Scientist: The target is the [ribosomal protein bS18]-alanine N-acetyltransferase from Actinomycetes: MRWWDIETVLPLEEELFAGDPPWSAEQFWSELSGVPDTRWYVVAEAADELVGYAGLSAPAMPGDTADVLTIAVAASAQRSGIGTVLLDALSGEARRRGAAELLLEVRADNEPAQAFYQRHGFERIAVRRNYYAGRRDGFVLRKRLPDNR

The starting design is an 82-residue minibinder: MTLRLKAYEGGDEVVMAMELRREGDKVVVVNPLVNAKSEKAAKEIKELMISIIRTFIDAQGLDSDKYSNEELLKAIEDNLIN

Predicted structure:
């Protein structure tokens, strides 16, 4: 992801994460300032159009946890395997950096996302009550690396 | 389907890029790029690319198990952008 991708990403971020809330342009610029040391971002394009992006927080030390910070696929490109490709890219980069596990947070009412992560070896390890806007709970999901190929 | 993936190292430097294109019963790797500071890092990035290629093949309804890691690595290395 580059600074010129931010303008394309913001409408998608707002569409997909309106309730979470969506990240601002400033937050994306802050994320890019951490690449490559603490952050890793990948973009996916189809027919010369940005259709997805994903970001990883690097482990502090080998054997520590990496975090999925964001993973997004445009509605027009969903169910085409792009989400799986992006998640595999994050998992592979986390392994390359020596992470023992990959963590993420997802709304408790987002069942499609939970099913997607569970199919890819994530399991729920915690509940964060009233974590999201409107007193919605969040789930913490974990994937151990490399035990899911 | 044609899917283009790009990951950047800060500023303008691309660390990894490739285009994956389905052509009939197979997937073609187009314009793969690996930019790494060491041979070890380059090898690690190529291993990541192999995993992504397998995931894309399976997502297209094809069978990635038909290809060895050596065959996928060769597809990357024979097509690297200089």
């Amino acid at each position: 992801m580059r600074w010129w991708d931010i303008e394309t990403v913001l409408p998608l971020e707002e569409e997909l994460f309106a309730g979470d809330p969506p990240w601002s342009a400033e937050q994306f610029w802050s994320e890019l300032s951490g690449v490559p040391d603490t952050r890793w971002y990948v973009v996916a394009e189809a027919a010369d159009e940005l259709v997805g992006y994903a970001g990883l927080s690097a482990p502090a030390m080998p054997g520590d946890t990496a975090d999925v910070l964001t993973i997004a696929v445009a509605a027009s490109a969903q169910r085409s395997g792009i989400g799986t490709v992006l998640l595999d890219a994050l998992s592979g980069e986390a392994r390359r950096r020596g992470a023992a596990e990959l963590l993420l947070e997802v709304r408790a009412d987002n069942e499609p996302a939970q099913a997607f992560y569970q199919r890819h070896g994530f399991e729920r390890i915690a509940v964060r009550r009233n974590y999201y806007a409107g007193r919605r709970d969040g789930f913490v999901l974990r994937k151990r690396l490399p035990d899911n190929r | 389907m044609t899917l283009r993936l790009k990951a950047y190292e800060g500023g303008d430097e691309v660390v990894m890029a490739m285009e994956l294109r389905r052509e009939g019963d197979k997937v073609v790797v187009v314009n793969p790029l690996v930019n790494a500071k060491s041979e070890k890092a380059a090898k690690e990035i190529k291993e990541l690319m192999i995993s992504i290629i397998r995931t894309f093949i399976d997502a297209q309804g094809l069978d990635s198990d038909k290809y060895s890691n050596e065959e996928l690595l060769k597809a990357i290395e024979d097509n690297l952008i200089n």

How does it sit on the target?

Colleague: Structures and outcomes here are all computed, so each verdict is a prediction, not an assay result. The binder's first strand pairs with a target strand, with backbone hydrogen bonds from R4 to target E45 and from K6 to target V43. The following loop reaches target R2 and P36. The binder's first helix lies along the target helix that carries V85, D88, A89 and R96. Each round is compared with the reference, the best design so far.

Scientist: After T2Y in the binder's first strand, how well does it bind?

Colleague: Far less well, by prediction, so the reference stays. T2 only grazes target E45, A46 and A47. With tyrosine the binder cannot be placed reliably, and those light contacts don't explain so large a loss.

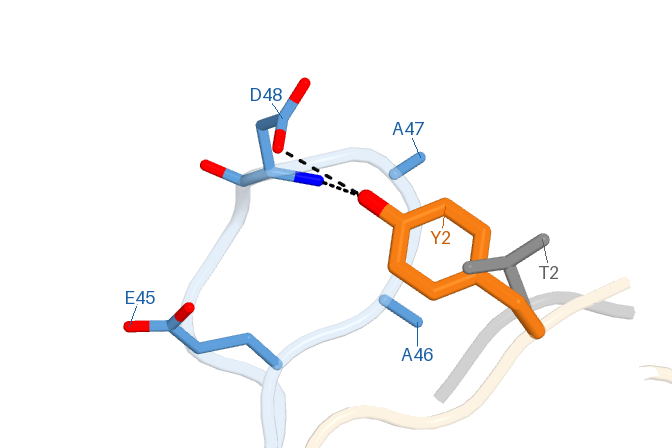
T2Y near target E45, A46, A47 and D48, with the old side chain gray, the new one orange and target residues blue. The close-ups each come from a single predicted structure, whose polar contacts are dashed; some don't hold up in repeat predictions, and the text doesn't count them.

Scientist: Is L5R, in the same strand, likely to gain or lose affinity?

Colleague: It is predicted to lose a great deal, and is dropped. L5 rests against target A44 and V85, while the arginine variant has no dependable pose. A long, charged side chain probably suits that nonpolar patch poorly.

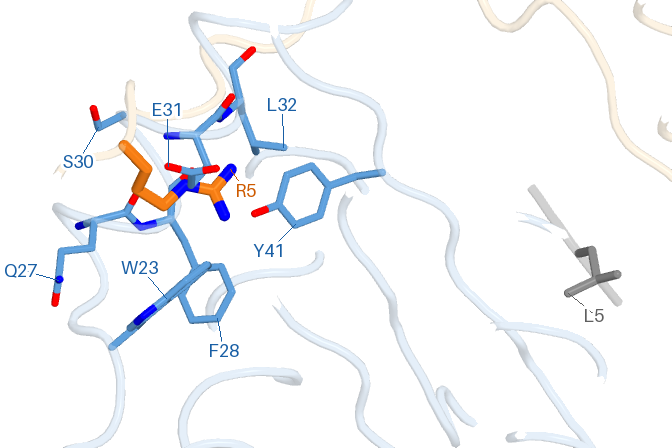
The L5R variant laid onto the earlier design's pose, with target residues including W23, F28, E31 and Y41.

Scientist: In which direction does E9A, in the binder's loop, push binding?

Colleague: Upward in the prediction, and it becomes the reference. E9 lies against target P36, whereas alanine just brushes V35 and P36. Elsewhere, binder L48 gains contact with target E93. The benefit may come from removing a charge beside nonpolar residues.

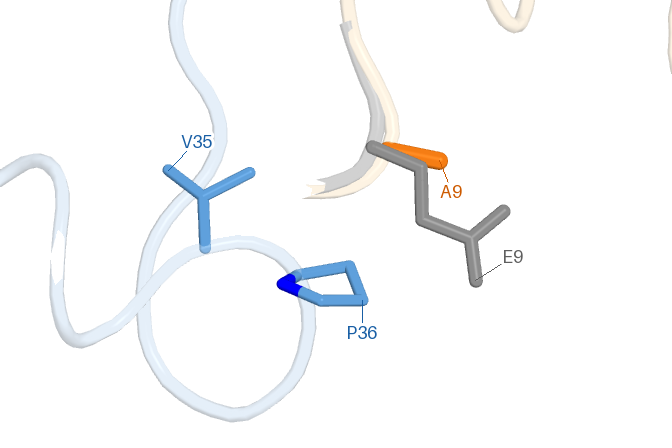
E9A beside target V35 and P36.

Scientist: Would the binder bind better or worse after A59V, in its first helix?

Colleague: Far better, as modelled, so the reference now carries E9A and A59V. Alanine scarcely reaches target G81, but valine packs against G81 and T84, plausibly filling room left by glycine's lack of a side chain. The gain comes although binder M1 loses contact with target S80, and binder D12 with target W4.

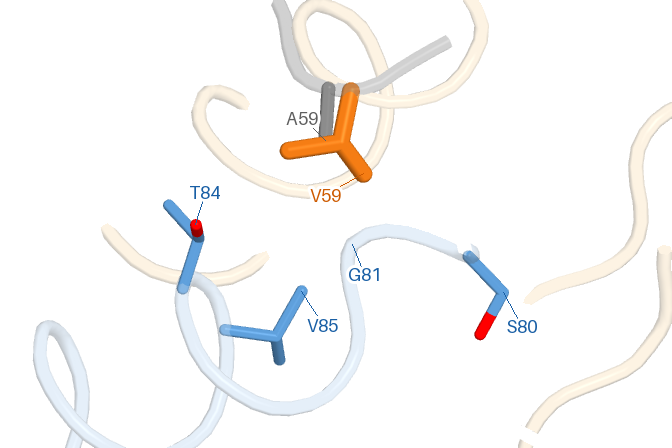
A59V with target S80, G81, T84 and V85.

Scientist: Does L48G, in that helix, hurt or help?

Colleague: It hurts predicted binding, so leucine stays. L48 sits against target W40, G92 and E93, and glycine keeps no lasting contact. The missing nonpolar packing is a likely cause, and glycine may also loosen the helix.

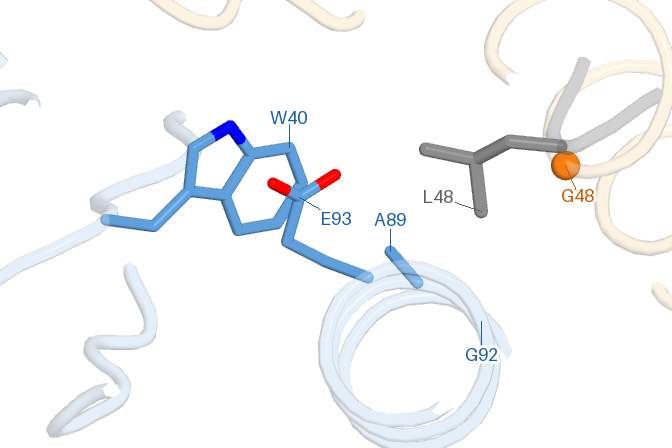
L48G with target W40, A89, G92 and E93.

Scientist: How well does the binder do after the loop mutation Y8M?

Colleague: It is expected to bind less well, and the reference stands. Y8 lies against target M1 and R2. Methionine instead meets target W3 and makes a backbone hydrogen bond with target Y41, while binder K6 also picks up W3. These apparently fail to replace what the broad aromatic ring provides.

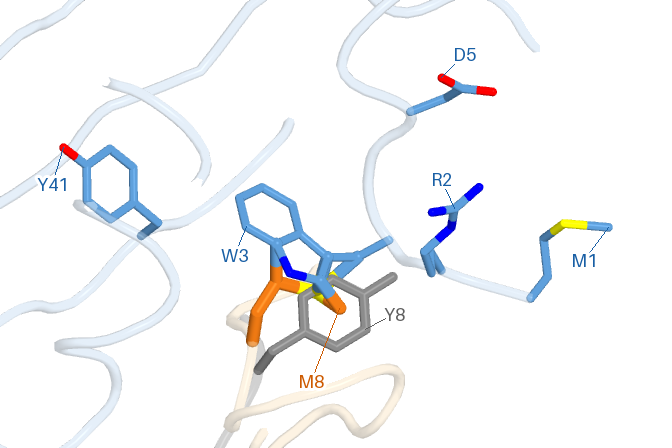
Y8M among target M1, R2, W3, D5 and Y41.

Scientist: Should I52H, in the helix, gain or lose affinity?

Colleague: The prediction is a large loss, so it is set aside. I52 packs against target A89, and with histidine the binding arrangement becomes uncertain. A flat, polar ring may fit badly where an aliphatic side chain meets the target's methyl group.

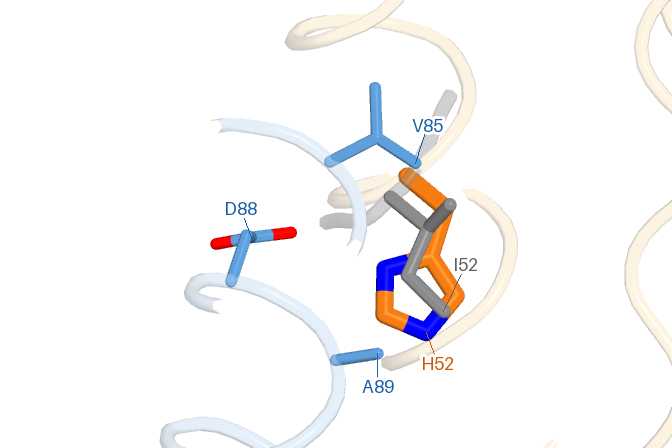
I52H with target V85, D88 and A89.

Scientist: Which way does K6R, in the strand, move binding?

Colleague: Computed binding stays about where it is, as does the reference. Arginine keeps lysine's backbone hydrogen bond and packing with target V43, and its salt bridge with target E45. It adds a salt bridge to target D5 without evident benefit, so either positive side chain seems adequate.

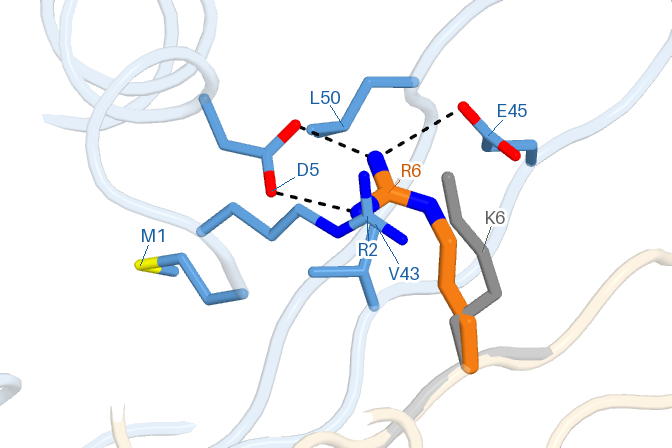
K6R with target residues including D5, V43 and E45.

Scientist: Is binding better or worse after K43Q, in the helix?

Colleague: Neither, it is predicted to be similar, and K43 remains. Neither lysine nor glutamine holds a contact with the target, which may be why the charge matters little here.

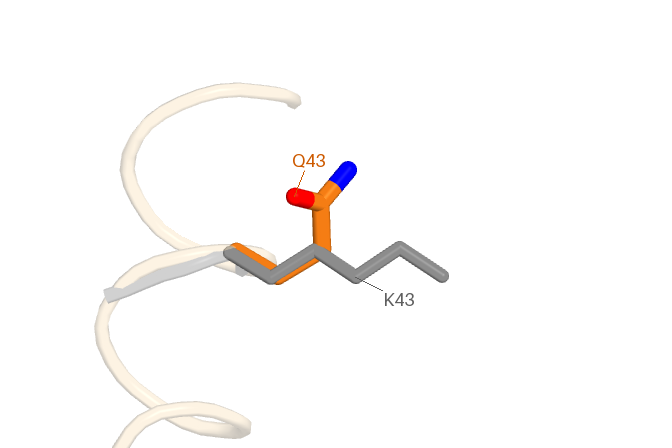
K43Q, with no target residue close enough to be drawn.

Scientist: Does T2Y hurt or help when made on the current reference?

Colleague: It hurts modelled binding badly and is dropped again. Threonine skims target E45 and A46, tyrosine skims those and A47, and binder Y8 gains contact with target W4. These contacts don't account for the loss, but the mutation fares poorly in both backgrounds.

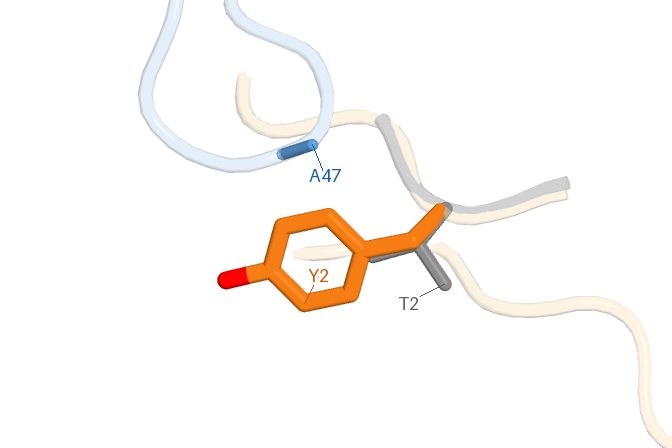
T2Y near target A47.

Scientist: After G11E in the loop, how well does it bind?

Colleague: About as well as before, by prediction, so the reference keeps glycine. G11 makes a backbone hydrogen bond to target R2, while glutamate only brushes that residue. That bond seems dispensable, and placing an acid near arginine yields no salt bridge here.

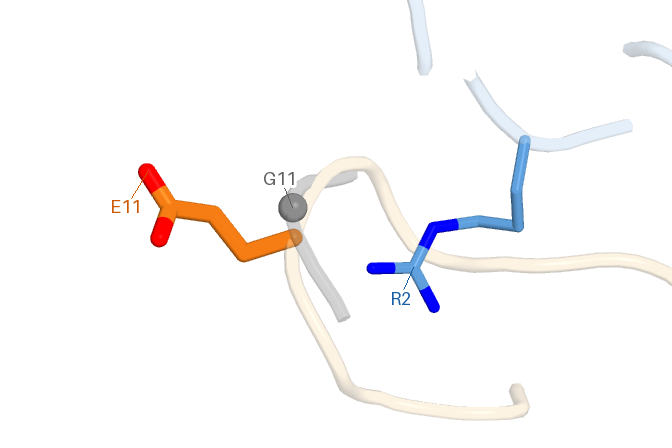
G11E beside target R2.

Scientist: Is the helix mutation L48K likely to gain or lose affinity?

Colleague: It is expected to lose heavily, and is not kept. Like leucine, lysine lies against target W40, G92 and E93. It even forms a salt bridge with E93, but its charge sits close to target R96. Repulsion and the cost of partly burying a charge may outweigh that bridge. Together with L48G, this suggests a need for nonpolar bulk.

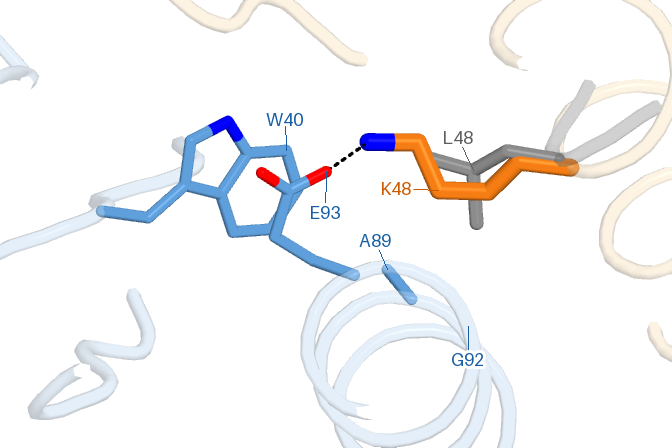
L48K with target W40, A89, G92 and E93.

Scientist: In which direction does F56M, also in the helix, push binding?

Colleague: Sharply downward in the prediction, so F56 stays. Both side chains contact target V85. Elsewhere, binder M16 gains target W40 and binder V59 gains V85, but binder M1 loses target I82 and binder S51 loses its hydrogen bond to target D88. The rigid ring may seat the binder in a way flexible methionine cannot.

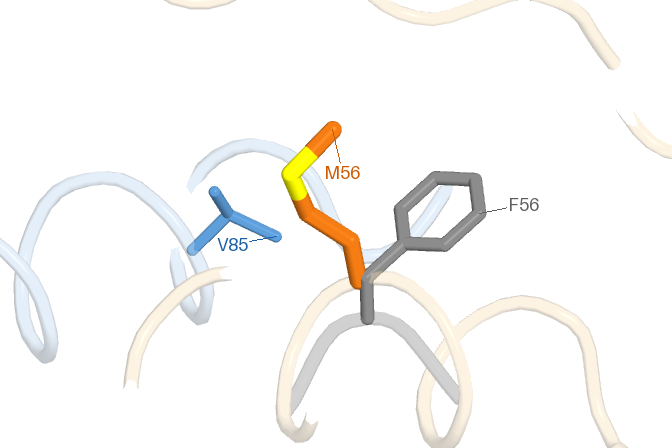
F56M beside target V85.

Scientist: Would it bind better or worse after A9S, in the loop?

Colleague: Neither, as computed, and alanine remains. A9 lightly touches target V35 and P36, and serine lightly touches R2 and V35. Binder Y8 and D12 both gain contact with target W4. With E9A, this suggests that being small and uncharged is what counts here.

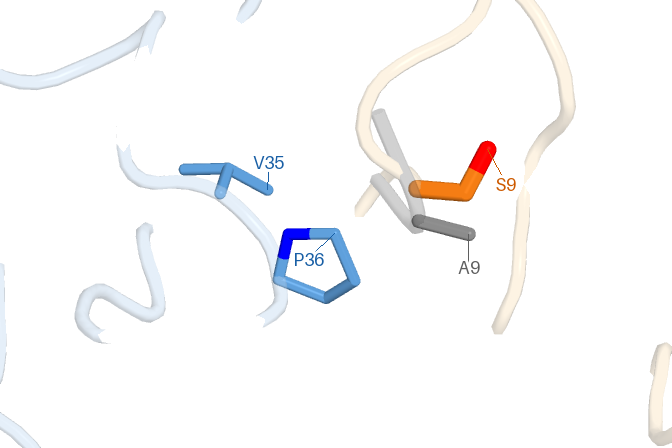
A9S beside target V35 and P36.

Scientist: Does I52V, in the helix, hurt or help?

Colleague: It greatly hurts predicted binding, so isoleucine stays. Valine still meets target A89 and adds a backbone hydrogen bond to target D88, so the contacts leave the loss unexplained. Since histidine also fares badly, the position may depend on isoleucine's particular size and shape.

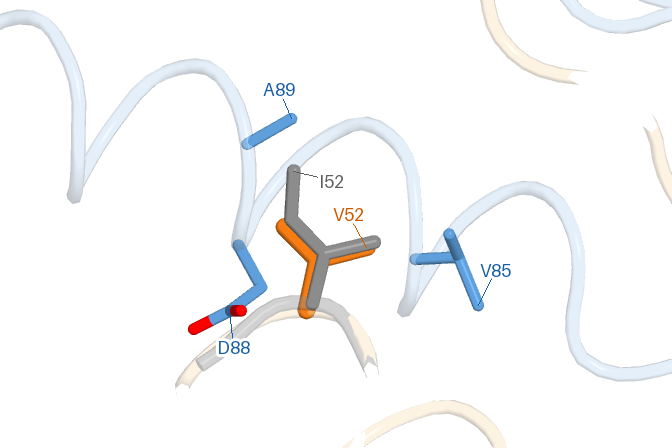
I52V with target V85, D88 and A89.

Scientist: How well does it bind after L5Y, in the strand?

Colleague: Much less well, the prediction says, and the reference holds. L5 nestles against target V42, A44 and V85, while the tyrosine variant has no trustworthy placement. Like arginine, tyrosine is larger and more polar than leucine, and this patch probably cannot accommodate it.

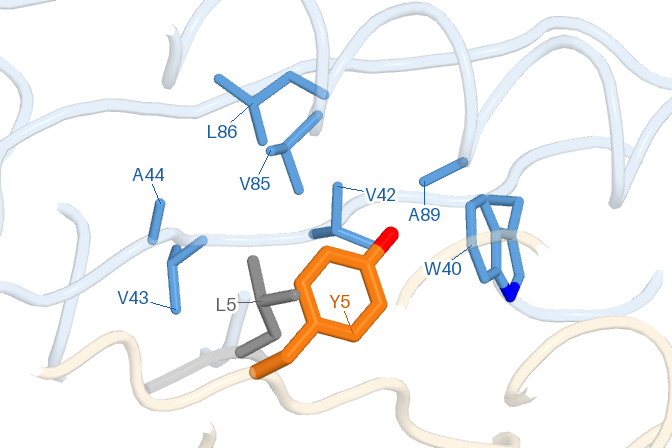
L5Y with target residues including V42, A44, V85 and L86.

Scientist: Is V14P, in the binder's loop, likely to gain or lose affinity?

Colleague: It is predicted to gain, and becomes the reference. Neither valine nor proline stays in contact with the target. Nearby, though, binder Y8 gains packing with target W4, A9 with target P36, and G10 makes a backbone hydrogen bond to target R2. Proline restricts the backbone and may hold the loop in a favorable shape.

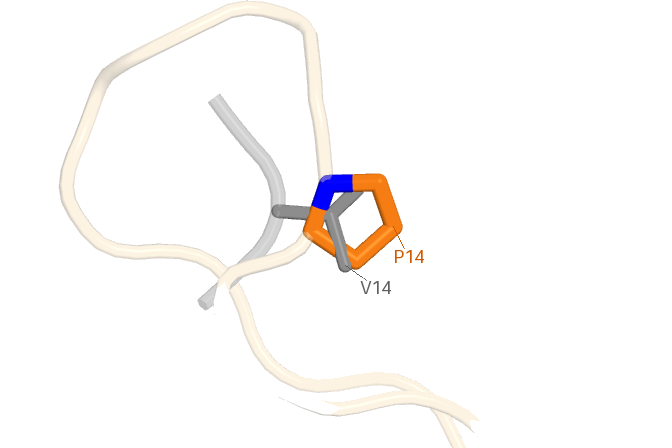
V14P, with no target residue close enough to be drawn.

Scientist: Which design is best overall?

Colleague: The one carrying E9A, A59V and V14P, which has a confidently modelled interface and is predicted to bind far better than the start: MTLRLKAYAGGDEPVMAMELRREGDKVVVVNPLVNAKSEKAAKEIKELMISIIRTFIDVQGLDSDKYSNEELLKAIEDNLIN

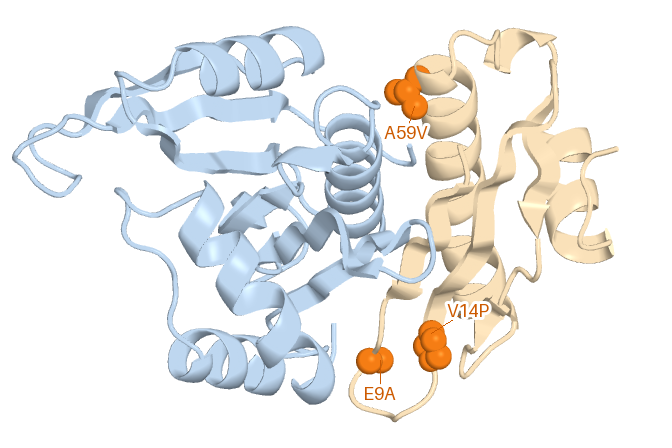
The whole final complex, with the target pale blue, the binder pale orange and the side chains that differ from the start as orange spheres.

Scientist: What does this target want from a binder?

Colleague: The predictions favor a paired strand and a helix packed around target V85 and A89. On the binder's strand, L3 and L5 supply nonpolar packing, while R4 and K6 provide backbone pairing and positive charge toward target E45. Arginine also serves at 6.

On the binder's helix, they favor leucine at 48, isoleucine at 52, phenylalanine at 56 and valine over alanine at 59. Alongside these, S51 and T55 hydrogen bond to target D88, and E44 pairs with target R96. In the binder's loop, they favor tyrosine at 8, a small uncharged residue at 9 and proline at 14.

They disfavor tyrosine at binder position 2, larger and more polar residues at 5, and glycine or lysine at 48. Even mild-looking mutations such as I52V and F56M are predicted to be very costly, and an added salt bridge or hydrogen bond is no assurance of a gain.